The starting design was a 114-residue nanobody (VHH) modeled against a bacterial PIN-family toxin component of a toxin-antitoxin system. No binder described here was made or assayed; all structures and binding outcomes are computed.

Target sequence: MPRSAVVDTSVLVSAFLFPNSVPGRVLALADQGVYALHFSPIILEEFSRSLRNPRLIKTYPYTEESVNQWLDDLHKIGSLFLKPLAELDPVCRDPDDDHVIAAALAVEADTIVTGDKDLLVLAQYQQIRILTARDFLDEIE

Starting design: QVQLQESGGGLVQAGGSLRLSCAASGSSIEDAVVGWYRQAPGKQREFVAISWGRRTIYAGSVKGRFTISRDNAKNTVYLQMNSLEPEDTAVYYCNVVSDRKLYWGQGTQVTVSA

Predicted starting complex, target first:
Amino acid sequence: MPRSAVVDTSVLVSAFLFPNSVPGRVLALADQGVYALHFSPIILEEFSRSLRNPRLIKTYPYTEESVNQWLDDLHKIGSLFLKPLAELDPVCRDPDDDHVIAAALAVEADTIVTGDKDLLVLAQYQQIRILTARDFLDEIE
Amino acid sequence: QVQLQESGGGLVQAGGSLRLSCAASGSSIEDAVVGWYRQAPGKQREFVAISWGRRTIYAGSVKGRFTISRDNAKNTVYLQMNSLEPEDTAVYYCNVVSDRKLYWGQGTQVTVSA
């Protein structure tokens, strides 16, 4: 069975801002069908809200139209989890990260791909491995 | 904290139409992910429609008949349901995702008679 992953917002933002980066390459492999990429509605909301952060808008030359187009493209390369998400007991040192684990459990992903140290410190949750984009890329390329 | 209040459900004959409303308070829905789900008796809650940015996705069984929309000035999400069938009978739930949190409405009953 192909690998399956939930990619968190930090990796999505990096892929959007830097398409030729390691995060950008991870997303490109999903588009090629190398692994199954999943999103939750929470990850989509967080990504959209992050790109409306004034610091990013001031620093990088992107527009609302480019964000909308990229969100459209995400739908083409990955699957949005549409079933109701179950509540999860607290897991992470930062509870704002628990939704990523909840999403991975719901879609039965084998991997979470993240740059977030609060997630990475767990290394694994149940059968779900938690990897950097570089480590994941090294496993699937 | 977001609170959701649904309205517009009721009894309608097959082929008829209803418009469901979901009034949100406590936060703006403009940048939110919004959706509608439904639960028929004895079944699991299932996806109907979801909207974010300019994208919408519909369940295959309702595509072409149902339309999700929002009115940011009224902070309200809508579901226009046309060409209703008895199989559309369910409690319909509004769902809003804002600031990494999921919010659900109380549900509104839609009953479609043959």

Residues are numbered sequentially along each chain, without an antibody numbering scheme. The binder's framework residues Y37, R45, F47 and W104 lay against L82 and P84 in a target loop. In CDR2, I50 and W52 covered a hydrophobic patch including target P41, L44 and L80, while R54 and R55 paired with target E65 and D72. CDR3 ran along the target helix bearing I42, E45, E46 and R49, and D31 in CDR1 formed a salt bridge with target R52.

Once R55Y, I57S and D99N were introduced, the predicted interaction stayed about the same, and the starting design was retained. In CDR2, Y55 still touched target H75 but lost the salt bridge to D72, and S57 made no lasting contact. In CDR3, N99 replaced the salt bridge to target R49 with a hydrogen bond. Those charge pairs seemed dispensable in this combination.

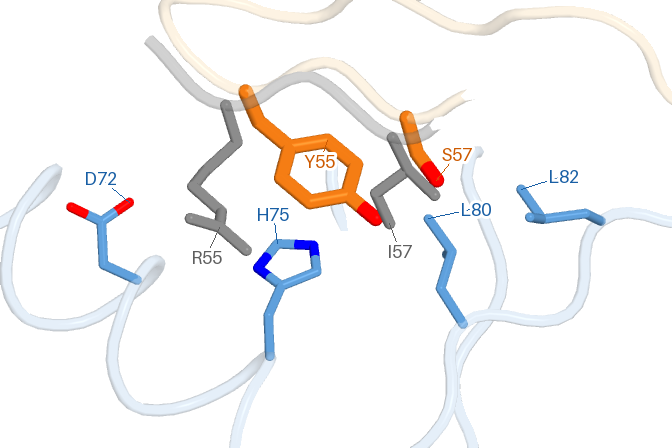
R55Y and I57S near target D72, H75, L80 and L82, with old side chains gray, new ones orange and target residues blue. Only one of the repeated predictions is pictured each time, with dashes for its possible hydrogen bonds; the description keeps to bonds found in a majority of the models.

I57D alone was predicted to make the nanobody bind better, giving a new best design so far. Isoleucine had rested on target H75, whereas aspartate only grazed H75 and L80. The binder's W52 gained contact with target L71, so the benefit may have come from neighboring residues settling differently.

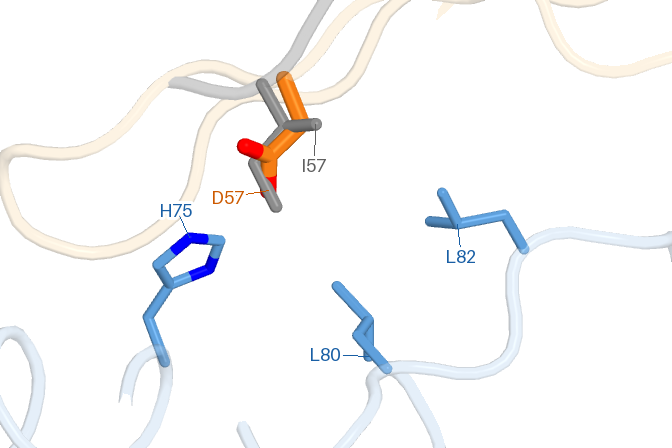
I57D beside target H75, L80 and L82.

For this binder, I50D, R100I and L102V greatly hindered predicted binding and were dropped. The variant could not be placed reliably on the target. I50 had sat against target P41, L80 and L82, where burying a carboxylate would probably be costly. The CDR3 mutations also removed R100's charge pairing with target E46 and D96 and shortened L102 beside target I42, so no single cause could be assigned.

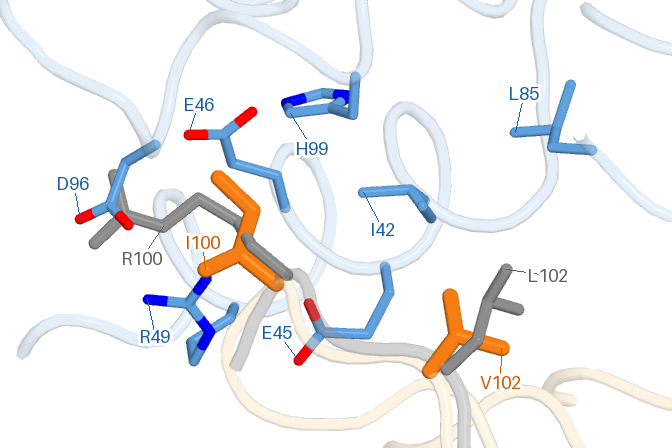
R100I and L102V laid onto the earlier design's pose, near target I42, E46, L85 and D96.

The modeled complex suggested that S98Y and D99S did not change binding, and neither was kept. Tyrosine at 98 only brushed target E45, as serine had. S99 gave up the salt bridge to target R49 but preserved the hydrogen bond from its backbone to E45, which does not require an acidic side chain.

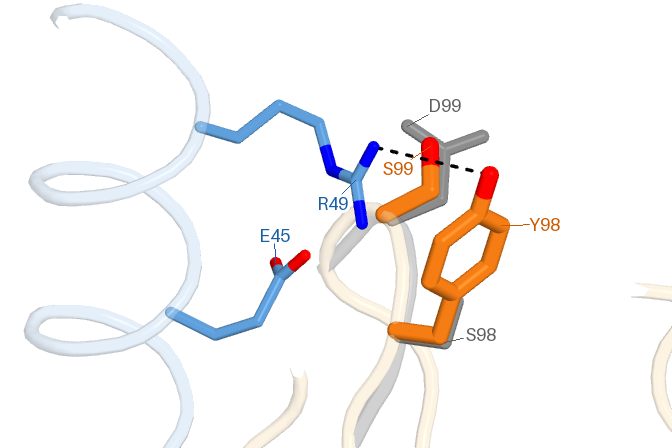
D99S and S98Y beside target E45 and R49.

With I50F, G53W and R55G, the binder was predicted to grip far worse, and the set was discarded. No dependable pose emerged. Phenylalanine may have been too bulky for I50's hydrophobic site, tryptophan may have crowded CDR2 at 53, and glycine removed the side chain that had reached target D72 and H75.

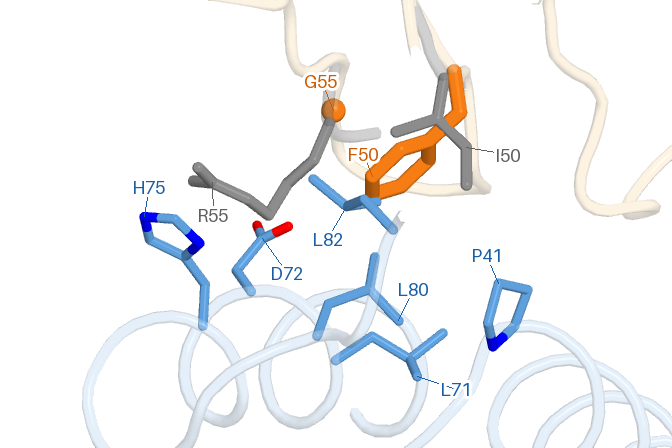
I50F and R55G laid onto the earlier design's pose, near target P41, D72, H75, L80 and L82.

The prediction for G53P alone was severely impaired binding, so glycine stayed. The binding pose was again uncertain, although G53 had made no persistent target contact. Glycine permits backbone angles that other residues disfavor, and CDR2 may have needed that freedom. This would also fit the result with tryptophan.

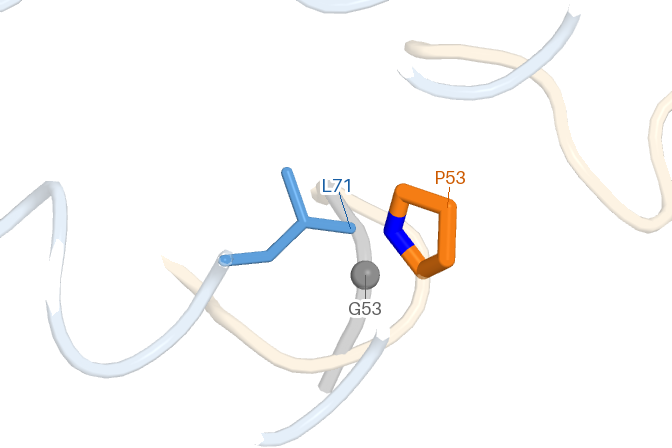
G53P laid onto the earlier design's pose, near target L71.

Once A32G, S98P and R100A were introduced, the predicted interaction weakened sharply, and they were rejected. The model settled on no trustworthy pose. Alanine at 100 was presumably too short to cover target I42, E46 and D96. A32 and S98 had made little or no contact, but glycine and proline could have reshaped CDR1 and CDR3.

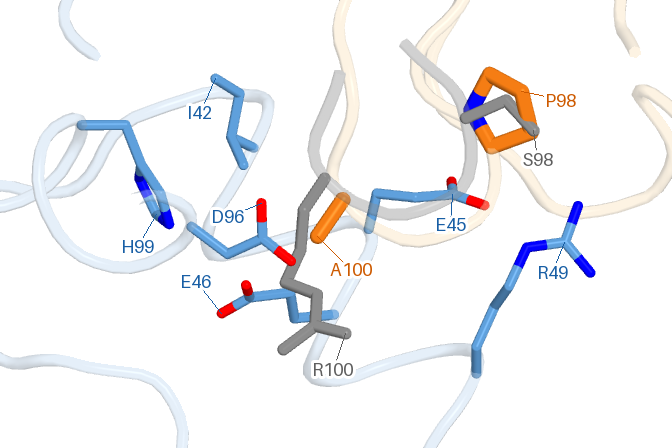
R100A and S98P near target I42, E45, E46 and D96.

I29F and L102Q made the nanobody bind better in the model and entered the best design so far. Position 29 in CDR1 stayed off the target, and Q102 in CDR3 lay against target I42 as leucine had. Elsewhere, the binder's E30 gained a salt bridge to target R52, and D31 reached target S48. F29 might have repositioned CDR1, but the two mutations were not tried separately.

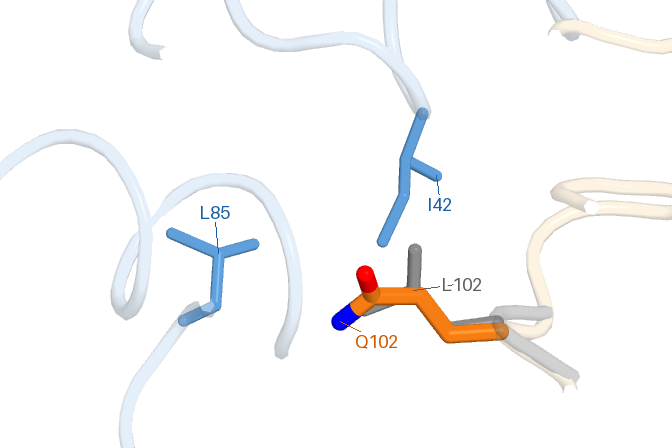
L102Q beside target I42 and L85.

For this binder, V97P and R100K were predicted to be binding-neutral and were not adopted. P97 preserved valine's contacts with target P41, I42 and E45, suggesting that another compact nonpolar residue could serve there. K100 still paired with target E46 and touched H99, but lost the salt bridge to D96 and the contact with I42. The new CDR1 contacts with target R52 and S48 also disappeared.

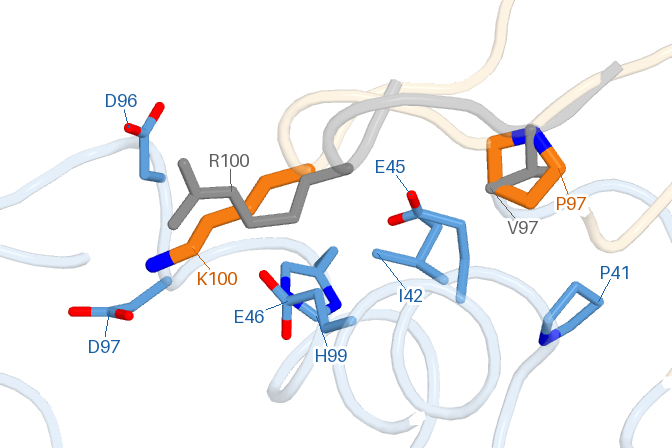
R100K and V97P near target P41, I42, E45, E46, D96 and H99.

The modeled complex suggested that A32N, D57A and Q102W greatly loosened binding, and they were set aside. N32 hardly touched target E45, and A57 lost the faint contacts of the previously favorable aspartate. W102 extended beyond target I42 to P41 and P84, and the binder's R55 gained hydrogen bonds to target N68, while E30 lost target R52. These contacts did not clearly explain the size of the decline.

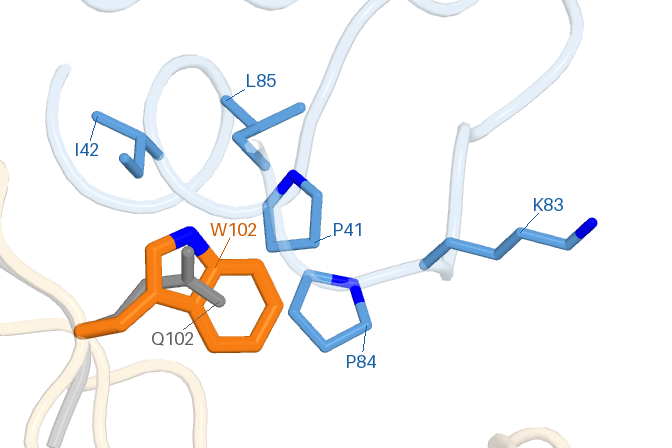
Q102W near target P41, I42, P84 and L85.

With A32L and V33I in CDR1, the binder was expected to grip far worse, so neither was kept. I33 met target P41 and E45 just as valine had, and L32 made no sustained contact. The links from binder E30 and D31 to target R52 and S48 were lost, but that had also happened in a neutral design. Extra bulk may instead have disturbed the loop itself.

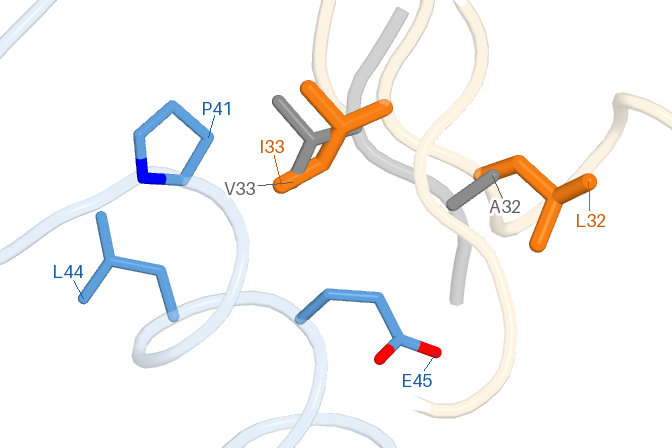
V33I and A32L near target P41, L44 and E45.

The prediction for R54H, V97W and S98K was strongly impaired binding, and the best design so far stood. H54 hydrogen-bonded to target D72 but lacked arginine's salt bridges to E65 and D72. W97 reached target L85 and lost E45, while K98 remained peripheral. Weaker charge pairing and an oversized ring at 97 were both plausible causes.

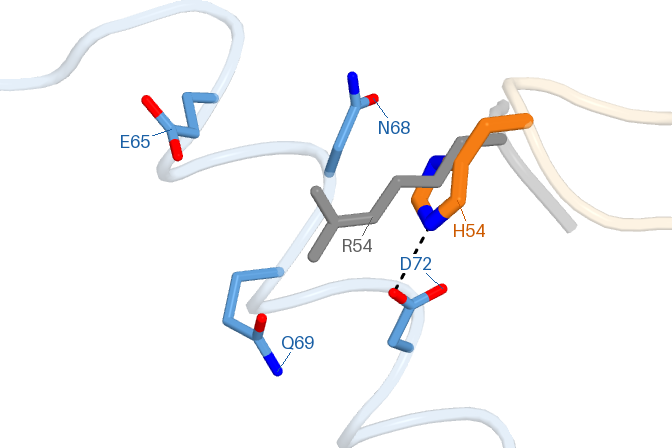
R54H near target E65, N68, Q69 and D72.

Once D31Y, W52F and R100I were introduced, the predicted interaction strengthened, and all three were carried forward. Y31 lay against target R52 without aspartate's salt bridge. The smaller F52 kept target L44 and L80 but released L71 and H75. I100 lost the salt bridges to target E46 and D96, yet still contacted both, along with I42 and H99, and kept its backbone hydrogen bond to E45. It also removed a positive charge near target R49, possibly relieving repulsion. No mutation could be credited alone, but R100I's presence here pointed toward I50D or L102V as the cause of the earlier loss.

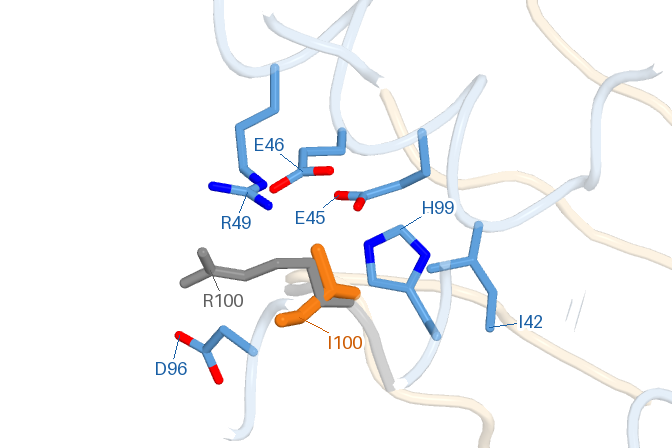
R100I among target I42, E45, E46, R49, D96 and H99.

D99E made the nanobody bind no differently in the model and was not retained. Glutamate kept the backbone hydrogen bond to target E45 and still leaned on R49, though without the salt bridge. As with asparagine and serine, losing that charge pair appeared to cost little.

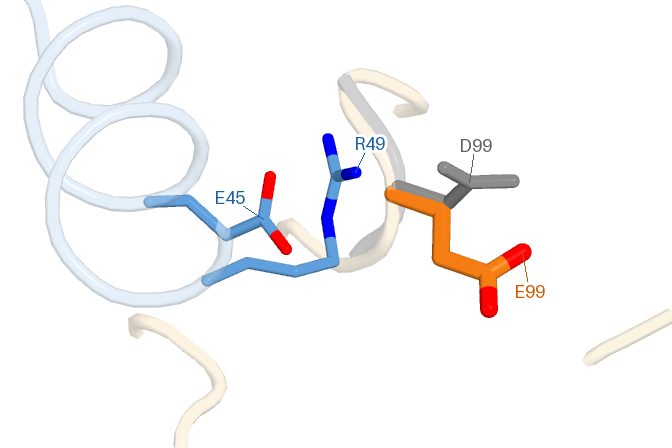
D99E beside target E45 and R49.

For this binder, S98N was computed to be binding-neutral, so serine remained. Both residues merely skimmed target E45, consistent with a side chain that contributed little to the interface.

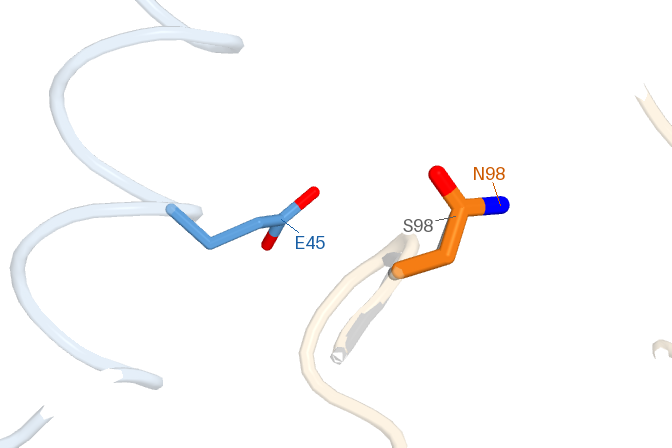
S98N beside target E45.

The modeled complex suggested that V97N and D99K loosened binding, and both were rejected. Polar N97 lost valine's contacts with target P41 and E45 and scarcely reached I42. K99 lost the backbone hydrogen bond to target E45 and brought a positive charge toward R49, which it only grazed. Poorer nonpolar contact and charge repulsion could each have contributed.

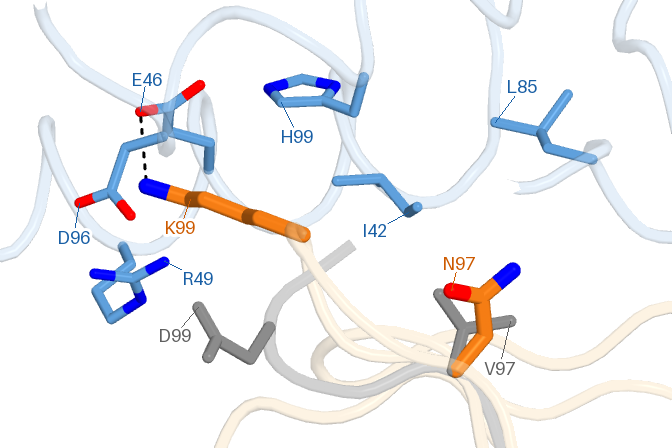
V97N and D99K near target I42, E46, R49 and L85, with the old binder laid onto the new pose.

With Y31K, the binder was predicted to grip about the same, and tyrosine was kept. Lysine still lay against target R52 despite their like charges, while the binder's R55 lost contact with target D72. Position 31 therefore seemed tolerant of quite different side chains.

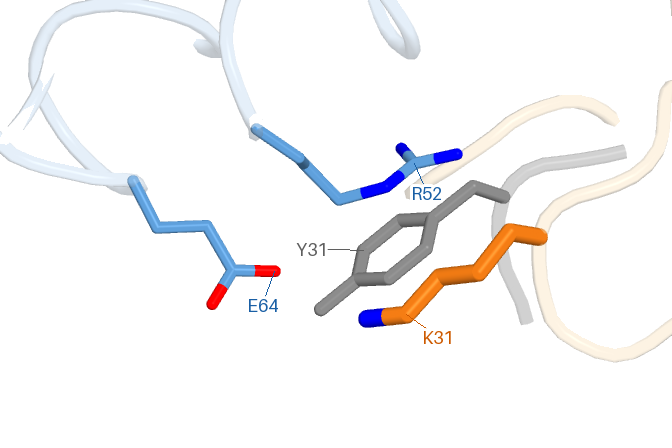
Y31K near target R52 and E64.

The best design overall carried I29F, D31Y, W52F, I57D, R100I and L102Q. It was predicted to bind far better than the starting design, with a confidently modeled interface.

Final design: QVQLQESGGGLVQAGGSLRLSCAASGSSFEYAVVGWYRQAPGKQREFVAISFGRRTDYAGSVKGRFTISRDNAKNTVYLQMNSLEPEDTAVYYCNVVSDIKQYWGQGTQVTVSA

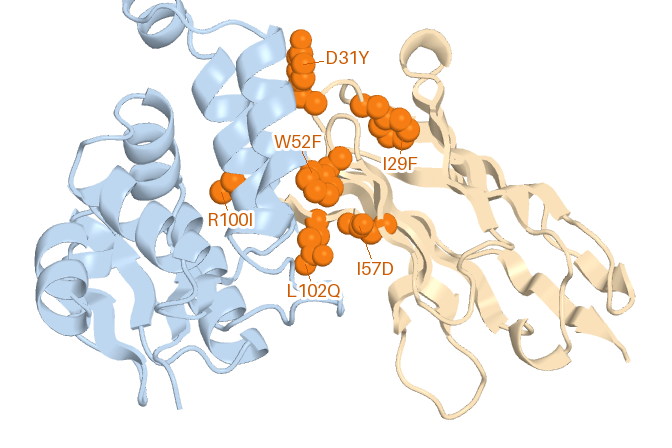
The whole final complex, with the target pale blue, the binder pale orange and side chains that differ from the start as orange spheres.

For this target, the predictions favor a hydrophobic core of moderately sized side chains: binder I50 against target P41 and L82, F52 against L44 and L80, valine or proline at 97 against P41 and I42, and I100 against I42 and H99. Binder Y37, R45, F47 and W104, which were never varied, cover the target's L82 and P84. Around this core, the preferred design keeps R54 opposite target E65 and D72, aspartate at 57, and backbone hydrogen bonds from 99 and 100 to target E45. Positions 31 and 98 tolerate variety, and 99 accepts acidic or neutral polar residues.

The predictions argue most directly against proline in place of G53. On weaker evidence from combined mutations, they also disfavor replacing A32, charge or an aromatic ring at 50, a bulky or polar residue at 97, lysine at 99 facing target R49, alanine at 100 and tryptophan at 102.